Designing a nanobody against a BLUF domain-containing protein

The target is a BLUF domain-containing protein, possibly a single domain of it: MMFLGLTYISHSKRKLTEDMRMQLMRECQVRNAHNDVSGLLLYQEGYFLQYIEGQPDMIRMVFQRIMQDTRHENVELISEEVLMQRRFPLWTMFFRDYDFVYPHIRQDYAELTSLAKVIEALENEPNLQKTMFDFLKNTHDQDS

The starting nanobody, numbered sequentially along its chain: EVQLVESGGGLVQAGGSLRLSCVASGIGAKLLIMAWYRQPPGNERDWVATIMSKLTDYADSVKGRFTVSRDNAKNTLYLQMNSLEPEDTATYYCWDQLRRIWGQGTLVTVSS

Backbone model:
Amino acid sequence: MMFLGLTYISHSKRKLTEDMRMQLMRECQVRNAHNDVSGLLLYQEGYFLQYIEGQPDMIRMVFQRIMQDTRHENVELISEEVLMQRRFPLWTMFFRDYDFVYPHIRQDYAELTSLAKVIEALENEPNLQKTMFDFLKNTHDQDS
Amino acid sequence: EVQLVESGGGLVQAGGSLRLSCVASGIGAKLLIMAWYRQPPGNERDWVATIMSKLTDYADSVKGRFTVSRDNAKNTLYLQMNSLEPEDTATYYCWDQLRRIWGQGTLVTVSS
């Protein structure tokens, strides 16, 4: 079975509140479950990095809907890859919100364990790993 | 609760070398994306290096002289500092990017 993986960066039209980010995450999880899509979504300072994978026709349809979504602008496709296996078969959407402040909330072991598995899964995917690395390191200073 | 503890700082002559360590402790203390920062006396905290998996990146001022690495079995982040210059004098901090926590710092003094 052949899969399609897409990676893209986009901007929200405005900086989202924490509740709006959680609602977006829940919407993405439900939509991905219905469409047999797996992937990840990272958010920081109004920017999204998203990777989605699944059946090729479904992924193209989901991406076209993303391109038409008025909540996003400046959608830039970073990569499109044909895959023989999913990279994240167990996750409808792994979500990481870098605007969320962890120091006054106890750290979530389940989230950190899941992110460790994402990083391990990327060890054989140097382009996607590099894209994730650049996104994460470029946004941990007060720039954005 | 995860805590980061740096060690290995000290006084060294220009041209010398030091290796800093940062040990992560606590339940769930896995090293995922980690960085070194430094704060020269009287100045702001400056980025030095970041590591995630096998990927690394460095500030221009330390490229070729400093190497960040890690030992996942020991939950330890390292910074190998070679060819040290007086301008490298600073308190060095490790930073857990995902948990947004700092270590206590370790002082490095490079004498001319």
């Amino acid at each position: 079975m052949m899969f399609l993986g897409l990676t893209y960066i986009s901007h929200s039209k405005r900086k989202l509140t924490e509740d709006m980010r959680m609602q977006l995450m829940r919407e993405c999880q439900v939509r991905n479950a219905h469409n047999d899509v797996s992937g990840l979504l990272l958010y920081q300072e109004g920017y999204f990095l998203q990777y989605i994978e699944g059946q090729p026709d479904m992924i193209r349809m989901v991406f076209q809907r993303i391109m038409q979504d008025t909540r996003h602008e400046n959608v830039e496709l970073i990569s499109e890859e044909v895959l023989m296996q999913r990279r994240f078969p167990l996750w409808t959407m792994f979500f990481r919100d870098y605007d969320f402040v962890y120091p006054h909330i106890r750290q979530d072991y389940a989230e950190l364990t899941s992110l460790a598995k994402v990083i391990e899964a990327l060890e054989n995917e140097p382009n996607l790993q590099k894209t994730m690395f650049d996104f994460l390191k470029n946004t941990h200073d007060q720039d954005s | 609760e995860v805590q980061l503890v740096e060690s290995g700082g000290g006084l060294v002559q220009a041209g010398g070398s030091l290796r800093l360590s940062c040990v992560a402790s606590g339940i769930g203390a896995k090293l995922l994306i980690m960085a070194w920062y430094r704060q020269p006396p009287g100045n702001e905290r400056d980025w030095v290096a970041t590591i995630m998996s096998k990927l690394t990146d460095y500030a221009d001022s330390v490229k070729g002289r400093f190497t960040v690495s890690r030992d996942n079995a020991k939950n330890t982040l390292y910074l190998q500092m070679n060819s040290l210059e007086p301008e490298d004098t600073a308190t060095y901090y490790c930073w857990d990017q995902l948990r947004r926590i700092w270590g206590q710092g370790t002082l490095v003094t490079v004498s001319s």

All structures and outcomes here are predicted by computation, and none has been measured.

Mutant 1. I33V/L55F scores below the starting design, which remains the reference. In the reference, I33 in CDR1 rests against target F133 and L136, and L55 in CDR2 against target Q129, K130 and F133. Shortening one side chain and enlarging the other may spoil their shared fit around that phenylalanine, but the mutant has no reliable pose to check.

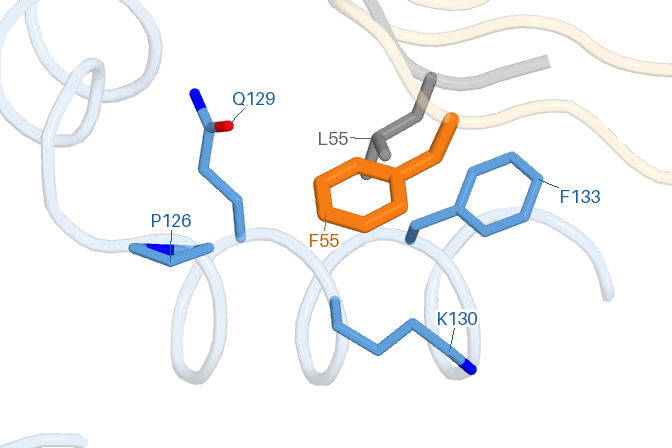
L55F beside target Q129, K130 and F133, with the old side chain gray, the new one orange and target residues blue. These views use one predicted model apiece and draw its polar contacts as dashes; the discussion ignores those that don't recur across predictions.

Mutant 2. With G28V/R99T, the modelled interaction gets weaker. G28 in CDR1 only grazes target Y109, while R99 in CDR3 hydrogen-bonds to target Q107 and lies against L112. Threonine lacks arginine's reach, and valine restricts a flexible backbone. Either could matter, since the mutant cannot be placed with confidence.

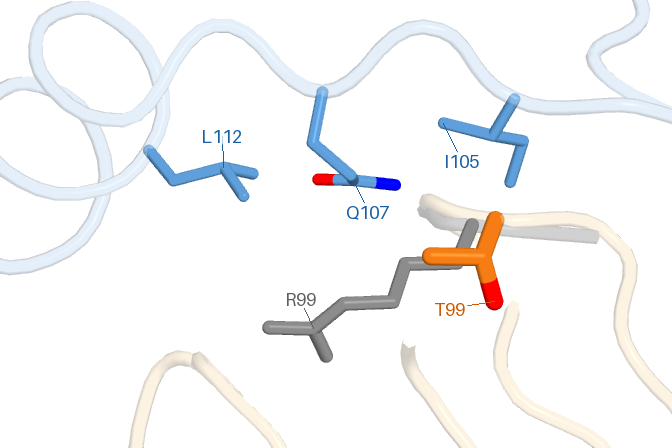
R99T with target I105, Q107 and L112.

Mutant 3. L55R/D57N scores far below the reference, and its binding mode is uncertain. In CDR2, D57 normally touches target F133 and forms a salt bridge with K137. Asparagine removes that negative charge, while arginine at 55 adds a positive one near target K130. A poorer charge match with this lysine-bearing helix is a plausible explanation.

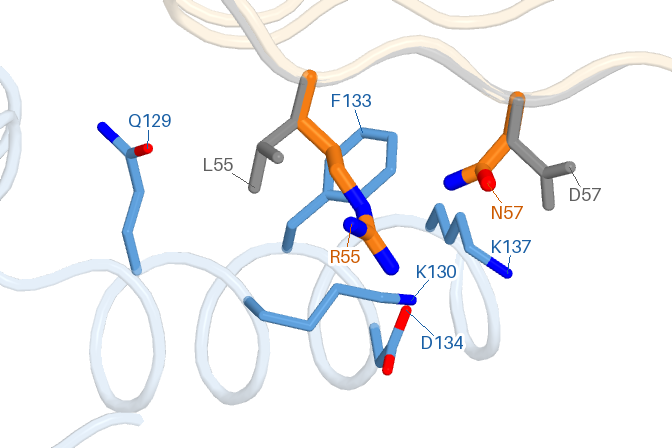
L55R/D57N laid onto the reference pose, with target K130, F133, D134 and K137.

Mutant 4. G28S/R100Y makes the modelled interaction much stronger and becomes the reference. S28 now sits against target Y109. In CDR3, R100 had a hydrogen bond to the backbone of target Y98, whereas Y100 packs against target Y98 and V101 and hydrogen-bonds to E45. A ring with a hydroxyl seems well suited to this partly polar patch, though the credit cannot be divided between the substitutions. Binder E1 also gains a salt bridge with target R106, while binder L32 and L98 lose touch with target L115 and Y98, respectively.

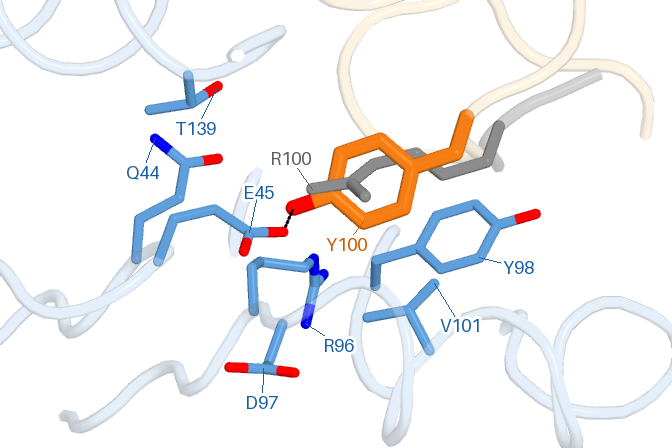
R100Y among target E45, R96, D97, Y98 and V101.

Mutant 5. I27W/I101V scores level with the reference and is not kept. Neither binder isoleucine has a lasting contact with the target. W27 in CDR1 reaches target Y109, V101 in CDR3 stays clear of the target, and binder E1 loses its salt bridge. An added contact need not bring a net gain.

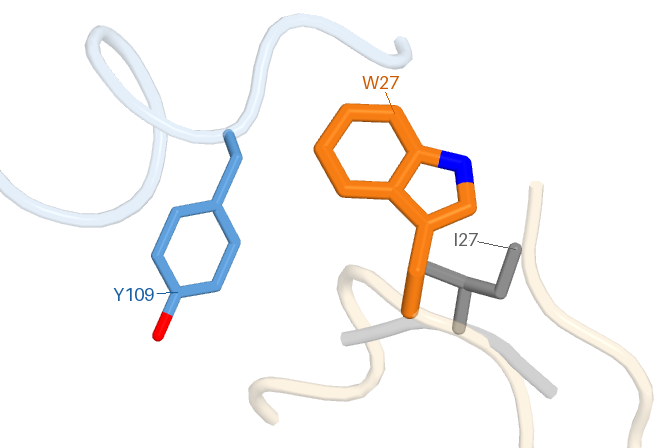
I27W next to target Y109.

Mutant 6. For I51K/L55Y the modelled interaction is much weaker, and no dependable pose emerges. I51 in CDR2 hardly meets target F133, so lysine may do its harm by disturbing the nanobody's own packing. Tyrosine may also be too bulky for the place binder L55 occupies against target Q129, K130 and F133.

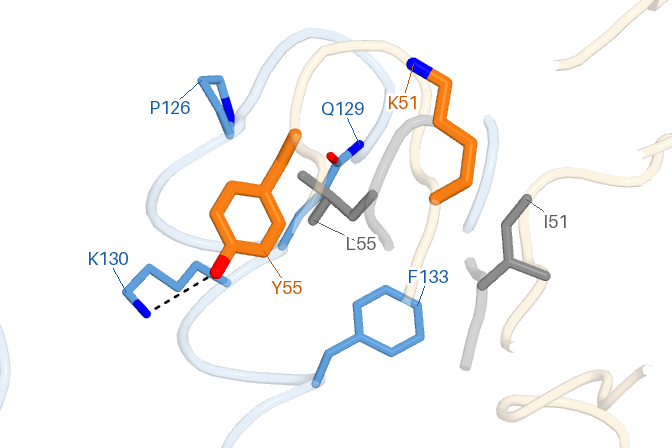
L55Y/I51K near target Q129, K130 and F133.

Mutant 7. S28M/Y100W scores about the same as the reference, which stays. M28 extends the binder's contact from target Y109 to T113. W100 lies against target E45, R96, D97 and Y98, but gives up the hydrogen bond to E45 and the contact with V101. This site appears to accept either ring, although a gain at one position could mask a loss at the other.

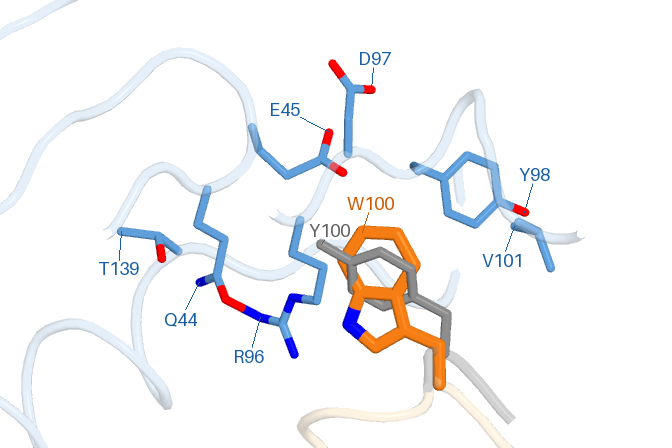
Y100W among target E45, R96, D97, Y98 and V101.

Mutant 8. S28W/L32T falls far below the reference. W28 leaves target Y109 for L112 and A116, the residues that L32 in CDR1 had covered, and the smaller, more polar T32 touches target I119 instead. The nanobody shifts, separating binder M52 from target I119 and breaking the hydrogen bond from binder Q97 to the backbone of target L136. Tryptophan apparently cannot stand in for the lost leucine.

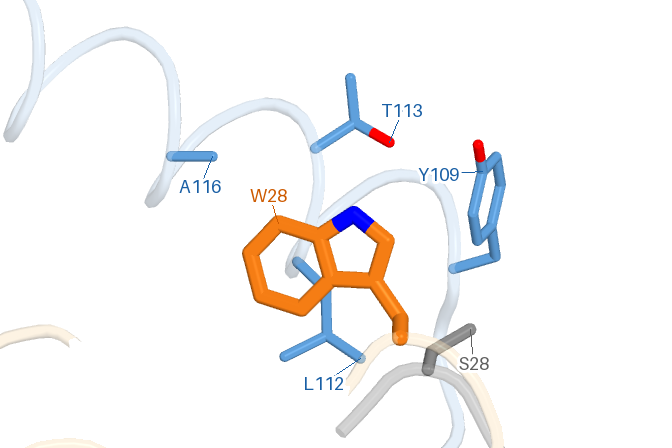
S28W with target Y109, L112, T113 and A116.

Mutant 9. The modelled interaction weakens sharply with M52S/L55Y. M52 in CDR2 spans the hydrophobic target residues I119, M132 and F133. Serine keeps only F133 of these and hydrogen-bonds to target Q129, while Y55 retains target K130 and F133 but loses Q129. The pose moves, costing contacts at binder L32, Q97 and L98. A small polar side chain is probably a poor replacement for methionine here, though the tyrosine may contribute too.

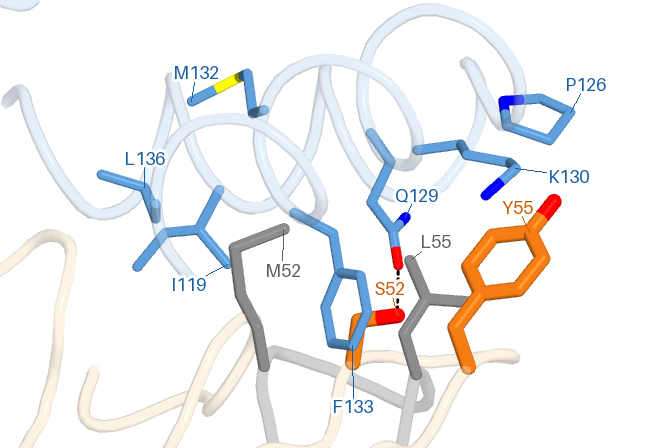
M52S/L55Y with target I119, Q129, K130, M132 and F133.

Mutant 10. I33L/I51L scores well below the reference, a large drop. Binder I33 contacts target F133, L136 and K137, but L33 keeps only L136, and L51 makes no consistent contact. The nanobody repositions and its M52 comes away from target I119. Leucine and isoleucine have the same size and differ in branching, so shape seems to matter at one or both positions.

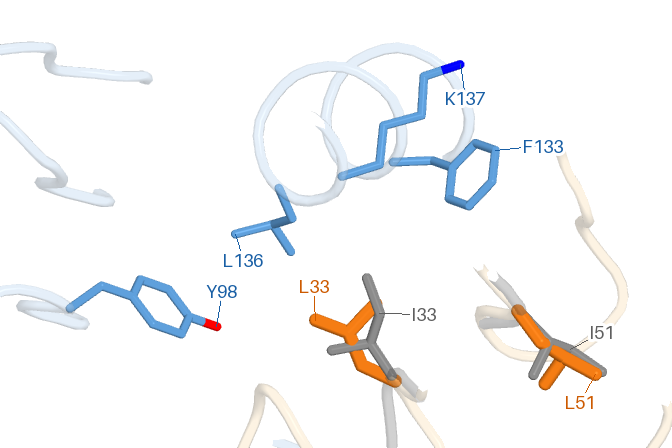
I33L/I51L near target F133, L136 and K137.

Mutant 11. K30W/L32W gives a weaker modelled interaction. K30 in CDR1 only brushes target A116 and E120, whereas W30 covers L112, L115, A116 and I119. W32 moves from the leucine's partners, target L112 and A116, to L115, I119 and M132. The rings find hydrophobic surface, but the pose changes and binder M52 again loses target I119, which suggests that they displace existing packing.

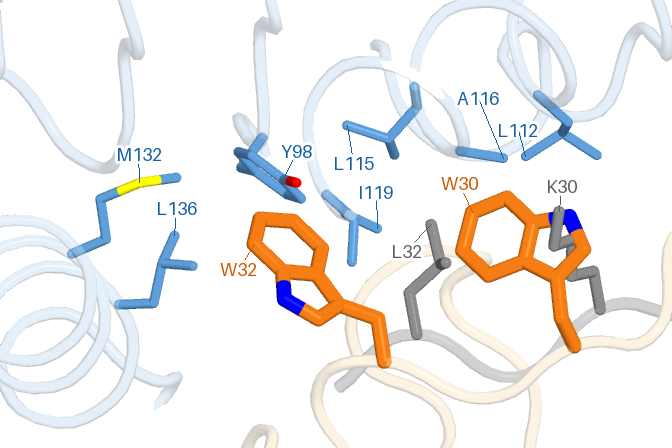
L32W/K30W against target L112, L115, A116, I119 and M132.

Mutant 12. Q97R/R99L scores far below the reference. In CDR3, R97 keeps glutamine's hydrogen bond to the backbone of target L136, adds one to target Q44 and touches Y98. Position 99 trades target I105, its partner in the current reference, for L112. These contacts look reasonable, so the cost may lie in the accompanying shift, which breaks binder E1 from target R106 and binder M52 from target I119.

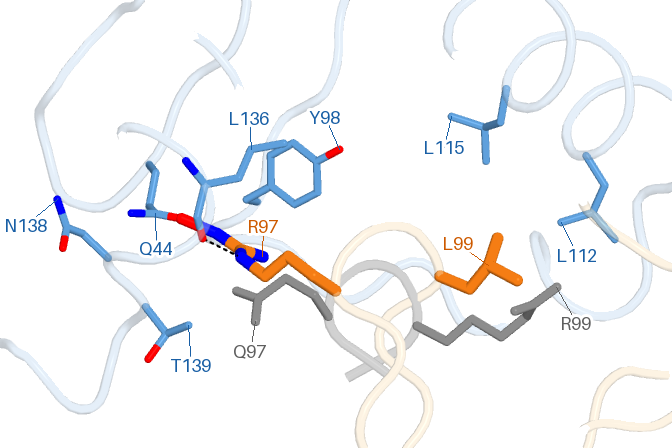
Q97R/R99L with target Q44, Y98, L112 and L136.

Mutant 13. R99Q/Y100P greatly weakens the modelled interaction. Q99 gives up target I105 and makes a backbone hydrogen bond to target R96. P100 touches target Y102 but loses tyrosine's contacts with E45, Y98 and V101. Proline offers no aromatic face or hydrogen-bond donor and constrains the loop, making it the likelier cause.

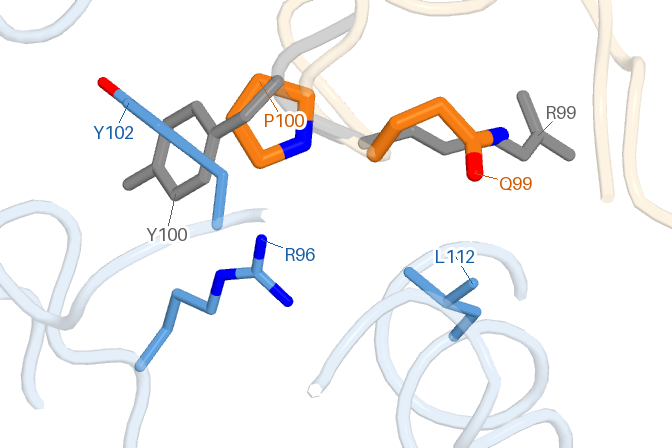
Y100P/R99Q with target R96, Y102 and L112, the old binder laid onto the new pose.

Mutant 14. I33Y/I51M lands far below the reference, with no trustworthy pose. Tyrosine may be too large for the space binder I33 fills against target F133, L136 and K137. Position 51 has little contact to lose, but methionine there could alter how CDR2 is supported.

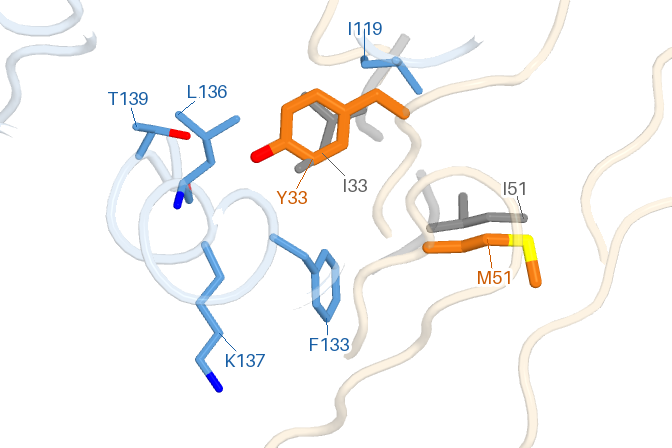
I33Y/I51M near target F133, L136 and K137.

Mutant 15. With S28P/L98I, the modelled interaction becomes much weaker. In the reference, binder S28 meets target Y109, and L98 in CDR3 meets target L115. Proline and the β-branched isoleucine both restrict the backbone and might reshape their loops, but the mutant's placement is too uncertain to tell.

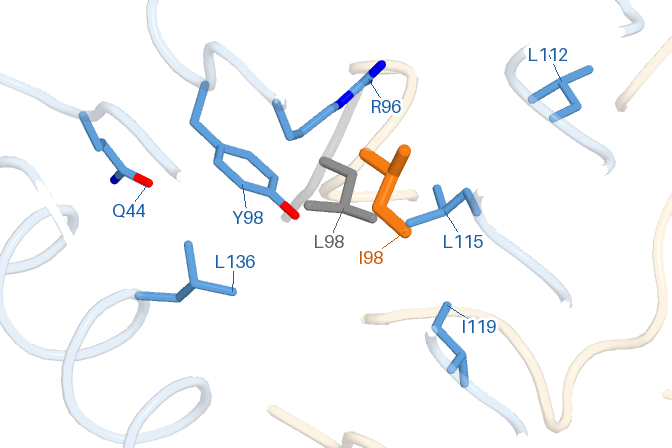
L98I among target Y98, L112, L115 and L136.

Mutant 16. I33M/Q97R also scores far below the reference. M33 keeps target F133, L136 and K137, and R97 adds a hydrogen bond to target Q44 while retaining the one to the L136 backbone. The local contacts do not explain the drop. As in mutant 12, which shares Q97R, the pose shifts and binder M52 loses target I119, this time along with M132.

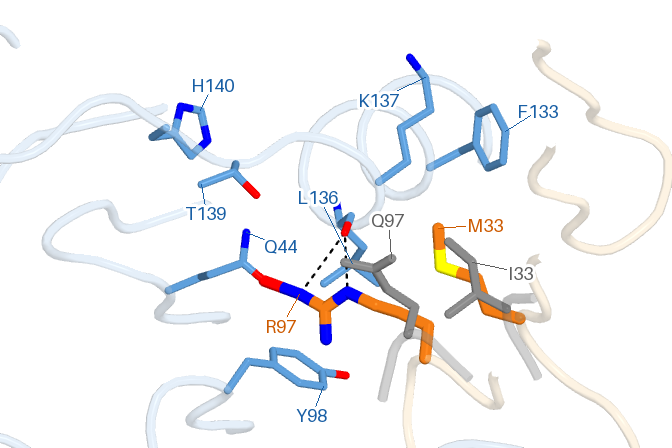
Q97R/I33M with target Q44, F133, L136 and K137.

Mutant 17. S28F/I101F scores above the reference and replaces it. Where serine touched only target Y109, F28 packs against Y109, L112 and T113. Binder F101, like the isoleucine before it, has no stable target contact, so the ring at 28 is the likelier source of the gain, though it is not tested alone. Binder I27 now reaches target Y109 and binder L98 reaches target L136, while the salt bridge from binder E1 disappears.

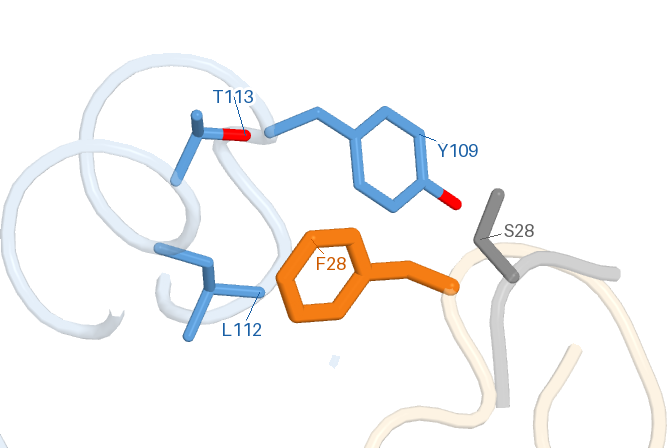
S28F against target Y109, L112 and T113.

Mutant 18. S53L/L55Q leaves the modelled interaction much weaker than in the new reference. S53 in CDR2 hydrogen-bonds to target E123, which leucine cannot do, and L53 touches target Q129 instead. Q55 keeps target F133 but loses Q129 and K130. As the nanobody shifts, its I33 leaves target F133 and its M52 leaves I119. This arrangement of polar and nonpolar side chains seems to fit CDR2 less well.

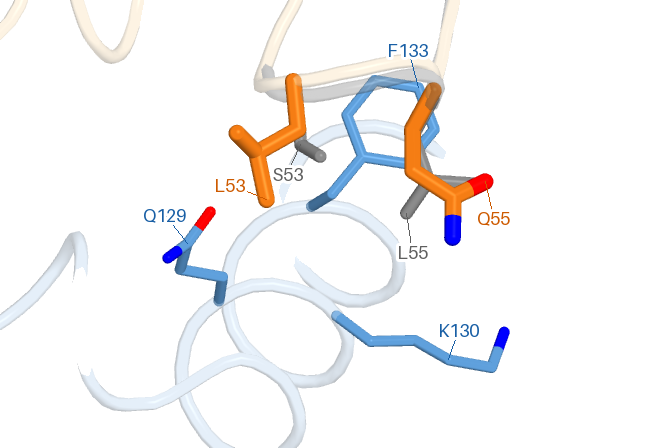
L55Q/S53L with target Q129, K130 and F133, the old binder laid onto the new pose.

The best design is mutant 17, which carries G28F/R100Y/I101F relative to the start and scores far above it, with a moderately confident predicted interface. Its sequence is: EVQLVESGGGLVQAGGSLRLSCVASGIFAKLLIMAWYRQPPGNERDWVATIMSKLTDYADSVKGRFTVSRDNAKNTLYLQMNSLEPEDTATYYCWDQLRYFWGQGTLVTVSS

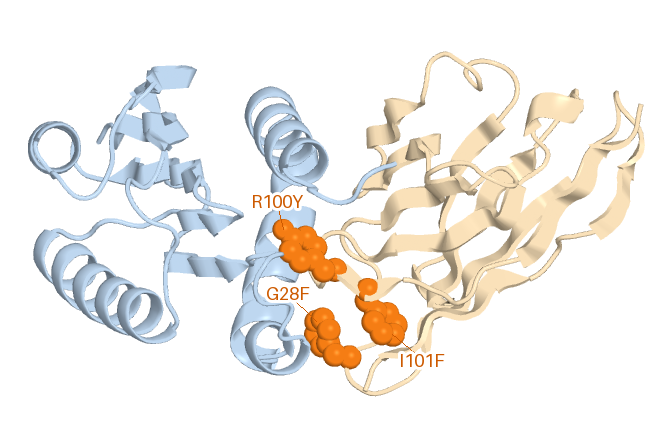
The final complex, with the target pale blue, the binder pale orange and the side chains that differ from the start as orange spheres.

The predictions favor a binder that keeps its hydrophobic packing on the target's helices. Binder I33, T50, M52, L55 and D57 surround target F133, while binder L32 and M52 cover target I119 and binder L98 meets target F94, L115 and L136. Aliphatic side chains of the original shape, with methionine at 52, appear to suit this core: every mutant altering 32, 33, 52, 55 or 98 scores lower, although each carries another substitution. The preferred polar partners are binder S53 for target E123, an acidic D57 for target K137, and Q97 for the backbones of target R96 and L136.

The predicted gains come with aromatic rings at the edges of that core: phenylalanine at binder position 28 against target Y109, L112 and T113, and tyrosine at 100 against target R96, D97 and Y98, with a hydrogen bond to E45. Tryptophan at 100 also appears tolerated. The predictions disfavor designs with proline at 28 or 100, arginine at 97, added positive charge in CDR2, or extra bulk in the core, especially when new contacts come at the price of pulling binder M52 away from target I119.